The target was a DNA-binding transcriptional regulator of the ArsR family, from Rhodospirillaceae.

Target sequence: MNVNVDRLHEHTARAAALLKALGNDRRLLILCSLVDGEKTVGELETKVGLGQSALSQHLARLRRDGLVATRRAAQHIHYRLASTDVLAVIETLAALYCPGGAGPDGLMRGGPPEAPGETAPKGGG

Starting nanobody, numbered sequentially along the chain: QVQLVESGGGLVQPGGSLRLSCAASGFTSSLKVVAWFRQAPGKEREGVSWLITFNGRATYVDSVKDRFTISRHNANNTVYLQMNMLKPEDTAIYYCAAIAGNGNIYKEEDYNYWGQGTQVTVSS

A model of the two together, with the target as the first chain:
């Protein structure tokens, strides 16, 4: 690997800012819930289990940091993942903690994904 | 270095269908997002559909949702846009574009690679 020190400093700062934005369990849960598609605020409240005020603060932070975007559909605001860096990190974390993720091609899985921390081990082994 | 080449455009009647192809060549494993943009006469270019390559998830603007489908065939490094129930307002030059590194999926200026475009005309 050929590393230029000036580019390393720029890349490290960008990576650190990303990790700081992701370093909250509620924001991670919001981002994980958006991996399979966009959601309204109401859908996110249900999925994440946060009240409207707390959810709004997290969403505002994520939007300011460019990690989510909004889309207006009639009378509803939909949130969606916007950063390719976030997509890459969340997919890695989902593979580690949510082992029901879909591949890039092929058949979509038929069953619901397991939640992190469930006592349903994979395979017997 | 990635090259993108669109094909499949043409003239079609309202209610008809077309399938656009975006053939990718070069270092295609680096692509994080492949998207279709379109530019209608006298309008700004707008995103239409986005495919996230690592998980295959697709998103669409409202005006084409349930009519257009973006998909990918890994064997030939080609992304497709199936366009059904075409309307005169879908008339535009359609561009395939891609992000290879970090970027905002919904900002056109973050797309590193662009095809030359293919014309779609929906004529009454």
């Amino acid at each position: 690997m050929n590393v230029n020190v000036d580019r390393l400093h720029e890349h490290t700062a960008r990576a650190a800012a990303l990790l700081k934005a992701l370093g909250n369990d509620r924001r991670l849960l919001i981002l994980c819930s958006l991996v399979d598609g966009e959601k309204t605020v109401g859908e996110l409240e249900t999925k994440v289990g946060l009240g409207q005020s707390a959810l709004s603060q997290h969403l505002a932070r994520l939007r300011r940091d460019g990690l989510v975007a909004t889309r207006r559909a009639a009378q509803h605001i939909h949130y969606r993942l916007a950063s390719t860096d976030v997509l890459a990190v969340i997919e890695t974390l989902a593979a580690l903690y949510c082992p029901g993720g879909a591949g890039p091609d092929g058949l979509m899985r038929g069953g619901p994904p397991e939640a992190p921390g469930e006592t349903a081990p994979k395979g017997g082994g | 270095q990635v090259q993108l080449v669109e094909s499949g455009g043409g003239l079609v009647q309202p209610g008809g269908s077309l399938r656009l192809s975006c053939a990718a060549s070069g270092f295609t494993s680096s692509l994080k997002v492949v998207a279709w943009f379109r530019q209608a006469p006298g309008k700004e270019r707008e995103g239409v559909s986005w495919l996230i390559t690592f998980n295959g998830r697709a998103t669409y603007v409202d005006s084409v949702k349930d009519r257009f489908t973006i998909s990918r065939h890994n064997a030939n490094n080609t992304v497709y846009l199936q366009m059904n129930m075409l309307k005169p307002e879908d008339t535009a030059i359609y561009y395939c574009a891609a992000i290879a590194g970090n970027g905002n999926i919904y900002k056109e200026e973050d797309y590193n690679y662009w095809g030359q475009g293919t014309q779609v005309t929906v004529s009454s």

All structures and outcomes here came from computational prediction, and none was measured in an experiment.

## Mutant 1: CDR2 and CDR3 together

Changing the binder's arginine 57 to lysine, glycine 103 to serine and tyrosine 106 to glutamine greatly reduced predicted binding. In the parent, the starting design, Arg57 lay against target Asp36, Gly103 made a backbone-to-backbone hydrogen bond with target Thr84, and Tyr106 rested on target Arg80 and Ala82. The mutant could not be placed reliably, so no single replacement could be blamed.

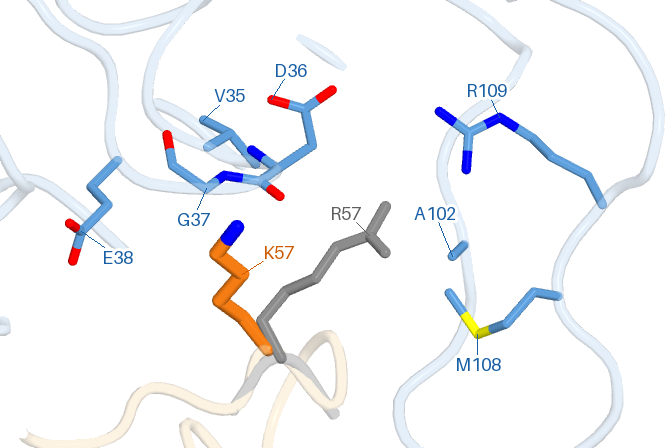
Arginine 57 to lysine, overlaid on the parent's pose near target Val35, Asp36 and Gly37, with the old side chain gray, the new one orange and target residues blue. Each close-up shows one of several predicted models, with close polar atoms joined by dashes; only those that persist from model to model count as bonds in the text.

## Mutant 2: position 101

With glycine 101 to tyrosine, the modelled interface deteriorated. This CDR3 glycine had hydrogen-bonded through its backbone to target Thr84, and the mutant had no dependable pose. The loop may need a conformation that glycine adopts more easily than tyrosine.

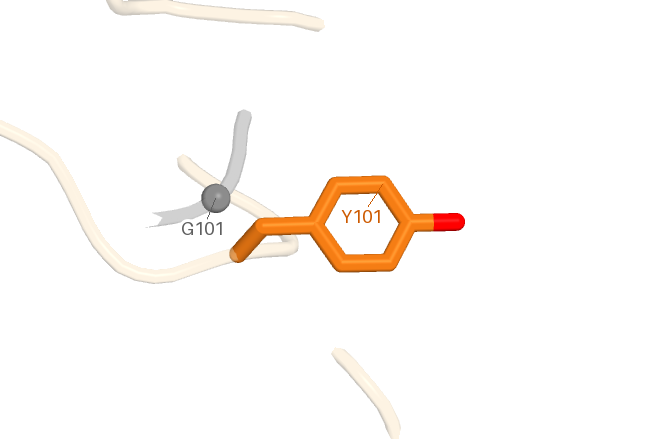
Glycine 101 to tyrosine, with no target residue close enough to draw.

## Mutant 3: larger side chains

Isoleucine 52 to phenylalanine, glycine 56 to threonine, glycine 103 to serine and tyrosine 106 to tryptophan were together expected to hurt badly. Binder Ile52 had leaned on target Leu87, Gly56 had no steady partner, and Gly103 and Tyr106 had held the target between Arg80 and Thr84. Crowding was plausible, but no clear pose emerged to show it.

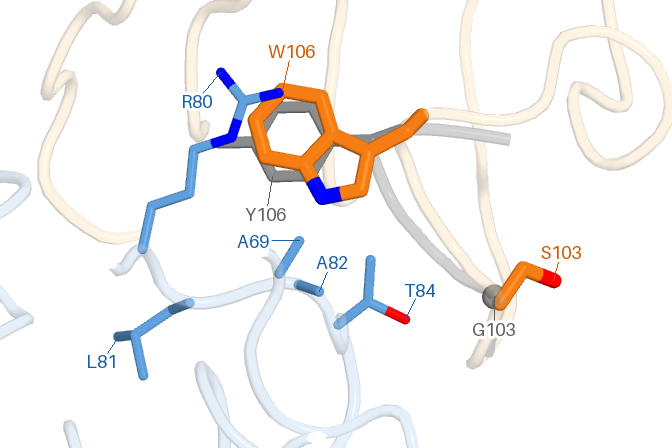
Tyrosine 106 to tryptophan and glycine 103 to serine, overlaid on the parent's pose beside target Arg80, Ala82 and Thr84.

## Mutant 4: across the three loops

Predicted binding was sharply reduced by valine 33 to threonine, phenylalanine 54 to tyrosine, asparagine 55 to phenylalanine and glycine 103 to phenylalanine. The parent's Val33 and Asn55 only grazed target Thr84 and Val35, respectively, whereas Phe54 covered target Leu87 and Glu91. The new placement was uncertain, though a ring at 103 may have obstructed the close approach of the two backbones.

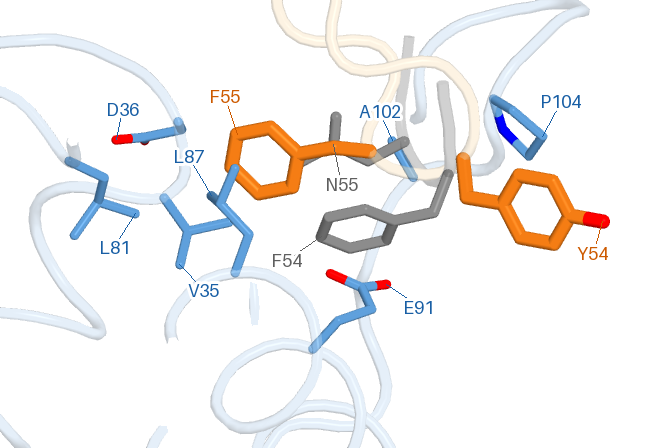
Asparagine 55 to phenylalanine and phenylalanine 54 to tyrosine, overlaid on the parent's pose near target Val35, Leu87 and Glu91.

## Mutant 5: position 55

Asparagine 55 to threonine reduced predicted binding. The binder no longer settled convincingly on the target, a result that the asparagine's faint contact with target Val35 did not explain.

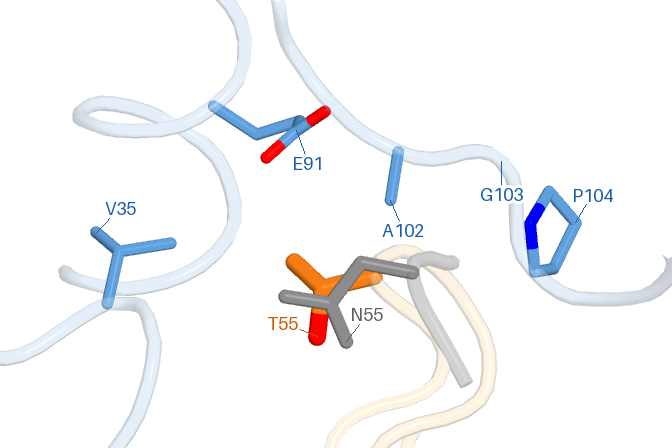
Asparagine 55 to threonine, overlaid on the parent's pose near target Val35, Glu91 and Pro104.

## Mutant 6: polar side chains

The modelled interface deteriorated severely with phenylalanine 54 to asparagine, glycine 103 to threonine and tyrosine 106 to glutamine. Amides replaced the rings that had covered target Leu87 and Ala82, and a branched residue entered the backbone pairing with target Thr84. Without a reliable pose, lost packing and a distorted loop both remained possible causes.

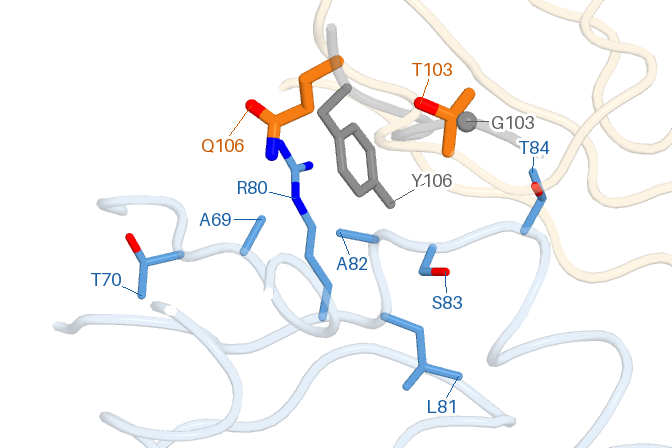
Glycine 103 to threonine and tyrosine 106 to glutamine, overlaid on the parent's pose along target Arg80 to Thr84.

## Mutant 7: smaller side chains

Combining phenylalanine 54 to methionine, arginine 57 to asparagine, isoleucine 99 to valine and tyrosine 106 to leucine was expected to hurt considerably. All four original residues had packed against the target, Ile99 against its Thr84. The mutant's contacts were unresolved, but trimming these side chains together probably removed too much contact surface.

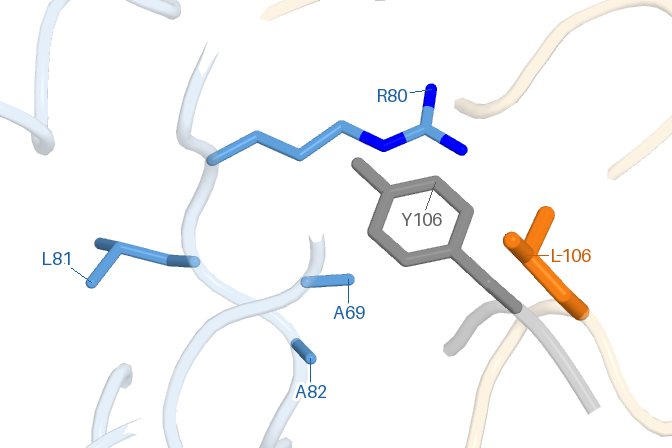
Tyrosine 106 to leucine, overlaid on the parent's pose beside target Ala69, Arg80, Leu81 and Ala82.

## Mutant 8: CDR1 and CDR2 together

Lysine 32 to histidine, phenylalanine 54 to histidine and glycine 56 to leucine reduced predicted binding, so the starting design remained the parent. Binder Lys32 had rested on target Thr84, and Phe54 on target Leu87 and Glu91. Histidine may have reproduced that packing poorly, although no trustworthy pose supported the idea.

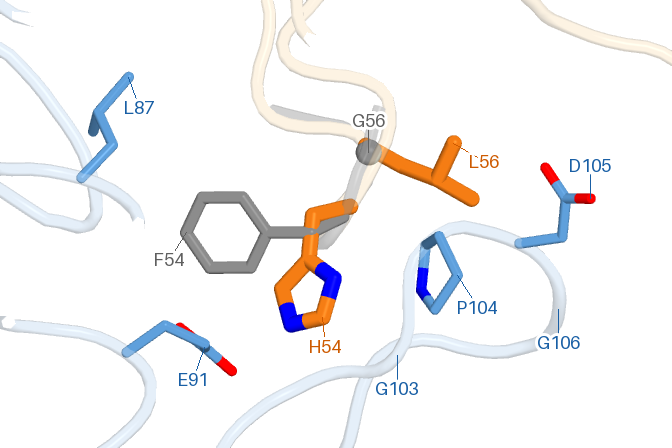
Phenylalanine 54 to histidine and glycine 56 to leucine, overlaid on the parent's pose near target Leu87, Glu91 and Pro104.

## Mutant 9: position 57

Arginine 57 to alanine improved the modelled interface, and this mutant became the parent. The arginine had touched target Asp36 without forming a salt bridge, and alanine kept that contact as the binder shifted. A methyl group apparently sufficed here, perhaps letting CDR2 settle more comfortably than a long, charged side chain had.

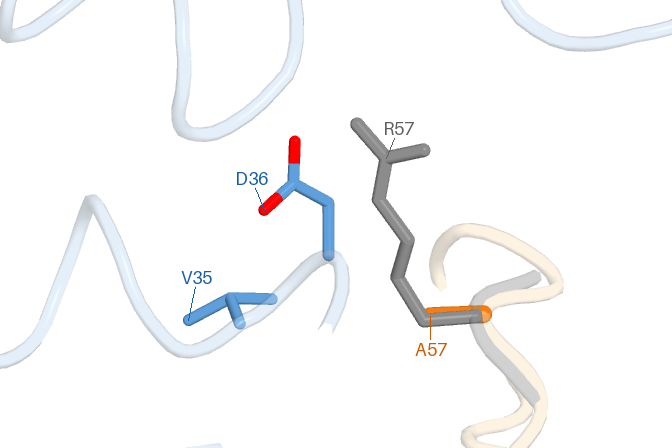
Arginine 57 to alanine beside target Val35 and Asp36, with the old binder overlaid on the new pose.

## Mutant 10: positions 54, 103 and 105

Phenylalanine 54 to lysine, glycine 103 to glutamine and isoleucine 105 to leucine greatly reduced predicted binding. In the new parent, Phe54 touched target Val35, Leu87, Glu91 and Pro104, while Gly103 and Ile105 paired with the target backbone at Thr84 and Ala82. Both patches were altered at once, and no convincing pose remained.

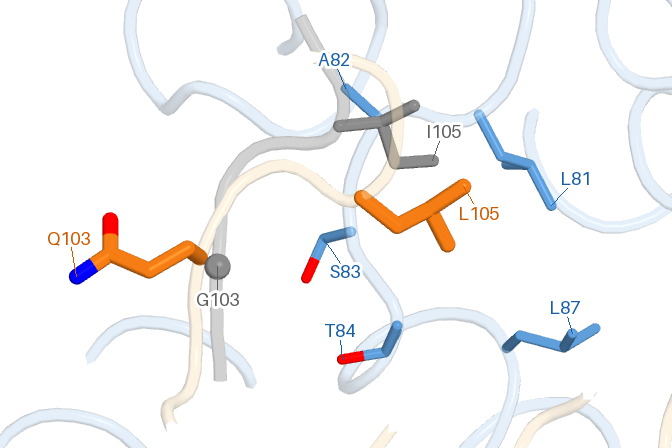
Isoleucine 105 to leucine and glycine 103 to glutamine near target Ala82, Thr84 and Leu87.

## Mutant 11: a ring at 55

On its own, asparagine 55 to phenylalanine was expected to hurt. Where asparagine had merely brushed the target, the ring lay against its Val35, Leu87, Ile90, Glu91 and Met108. However, the pose shifted, and binder Phe54 lost target Val35 and Leu87. In this parent, the neighbouring rings seemed to compete for one hydrophobic patch.

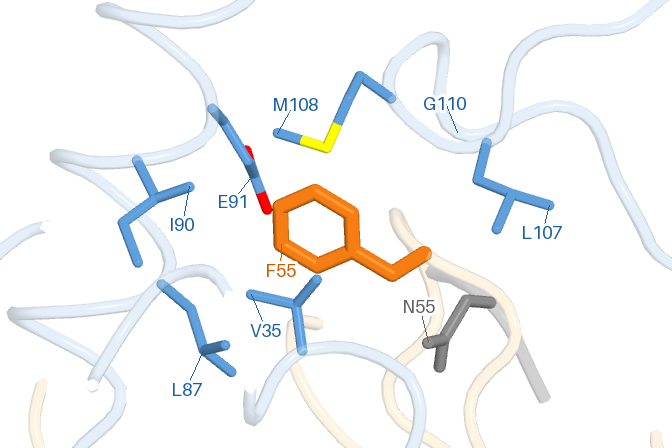
Asparagine 55 to phenylalanine among target Val35, Leu87, Ile90, Glu91 and Met108.

## Mutant 12: positions 30, 54, 104 and 106

After serine 30 to aspartate, phenylalanine 54 to lysine, asparagine 104 to valine and tyrosine 106 to phenylalanine, the modelled interface deteriorated markedly. Binder Ser30 had no stable contact, and Asn104 only skimmed target Gly66 and Ala82. That made the two well-packed aromatic positions likelier causes, but the mutant could not be positioned with confidence.

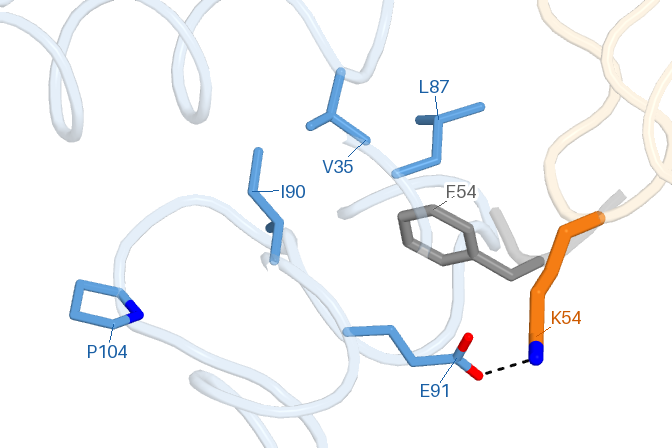
Phenylalanine 54 to lysine near target Val35, Leu87, Ile90, Glu91 and Pro104.

## Mutant 13: position 54

Predicted binding was reduced by phenylalanine 54 to lysine alone. Lysine kept the contact with target Glu91, without a salt bridge, but gave up target Val35, Leu87 and Pro104. The binder shifted, bringing its Tyr106 onto target Ala69. The likely cost was uncovering a hydrophobic patch with no other ring to take over.

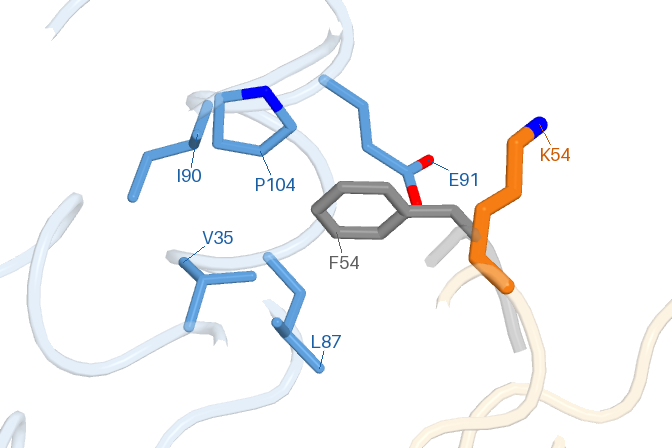
Phenylalanine 54 to lysine as a single replacement, with target Val35, Leu87, Glu91 and Pro104.

## Mutant 14: position 102

Asparagine 102 to serine was expected to help, and it joined Ala57 in the parent. Asparagine had simply rested against target Arg14 and Asp85, whereas serine hydrogen-bonded to both. A small hydroxyl can accept and donate hydrogen bonds, which probably suited this oppositely charged pair.

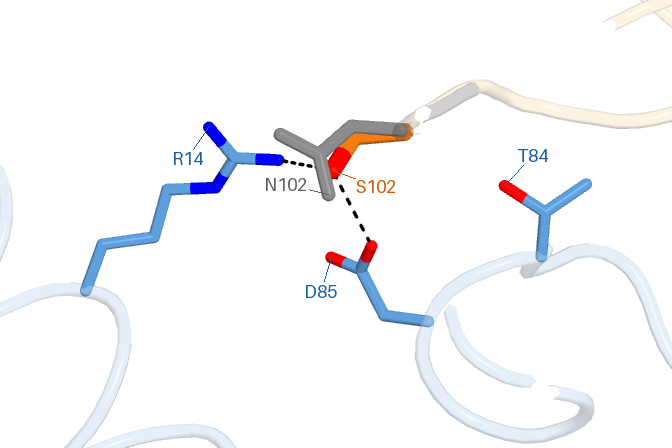
Asparagine 102 to serine beside target Arg14, Thr84 and Asp85.

## Mutant 15: positions 53, 55 and 106

Threonine 53 to isoleucine, asparagine 55 to phenylalanine and tyrosine 106 to tryptophan improved predicted binding, and all were carried forward. Position 53 had no steady contact before or after. Phe55 traded asparagine's hydrogen bond to the target Val35 backbone for packing against target Val35, Leu87, Ile90 and Glu91. Trp106 stayed on target Arg80 and Ala82 and added a hydrogen bond to the target Leu81 backbone.

As the pose shifted, binder Asn74 gained a hydrogen bond to target Glu114, and binder Phe54 lost target Val35. Since Phe55 alone had been unfavorable, context apparently mattered, but no single replacement could take the credit.

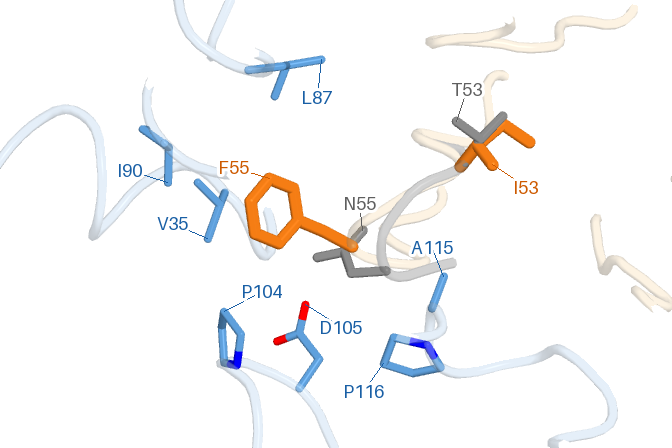
Asparagine 55 to phenylalanine and threonine 53 to isoleucine near target Val35, Leu87 and Ile90, with the old binder overlaid on the new pose.

## Mutant 16: positions 52, 54, 58 and 104

With isoleucine 52 to proline, phenylalanine 54 to glycine, alanine 58 to lysine and asparagine 104 to histidine, the modelled interface improved, and all were kept. Pro52 preserved the contact with target Leu87, and His104 that with target Ala82. Gly54 scarcely reached target Glu91, the ring's remaining partner, and position 58 still had no steady contact.

The binder shifted again: its Phe55 left target Leu87 and gained target Ala94 and Gly103, while its Ala57 paired backbones with target Val35. Binder Lys32 lost a salt bridge to target Glu91, and Asn74 its bond to target Glu114. With Phe55 covering the hydrophobic patch, the ring at 54 was probably dispensable, and proline and glycine may have reshaped the loop, though neither was tested alone.

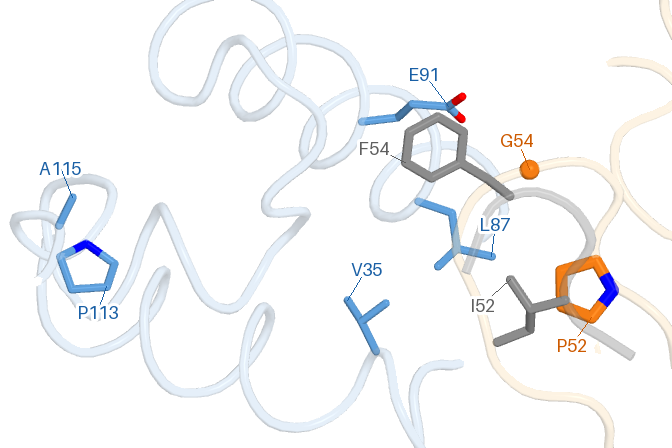
Phenylalanine 54 to glycine and isoleucine 52 to proline near target Val35, Leu87 and Glu91.

## What the predictions favored

Mutant 16 was the best design overall, with a confidently modelled interface and predicted binding greatly improved over the start.

Its sequence: QVQLVESGGGLVQPGGSLRLSCAASGFTSSLKVVAWFRQAPGKEREGVSWLPIGFGAKTYVDSVKDRFTISRHNANNTVYLQMNMLKPEDTAIYYCAAIAGSGHIWKEEDYNYWGQGTQVTVSS

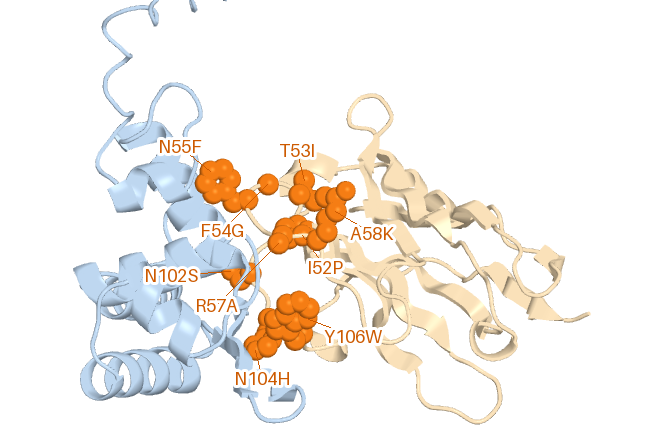
The whole final complex, with the target pale blue, the binder pale orange and side chains that differ from the start as orange spheres.

The predictions favored a CDR3 whose backbone bonded to target Ala82 and Thr84 through binder Gly101, Gly103 and Ile105, with Lys32 and Ile99 packed alongside. They preferred a small hydroxyl at 102 for target Arg14 and Asp85, and retained a large aromatic at 106 over target Arg80 and Ala82. In CDR2, they favored a nonpolar residue at 52 against target Leu87, a small one at 57, and one ring, ultimately at 55, on the patch around target Val35 and Ile90. In the framework, Asp62 supplied a salt bridge to target Arg71.

They argued against leaving that hydrophobic patch uncovered, adding bulk at binder position 101, or replacing binder Gly103. Every mutant lacking that glycine fared far worse, although it was never replaced alone.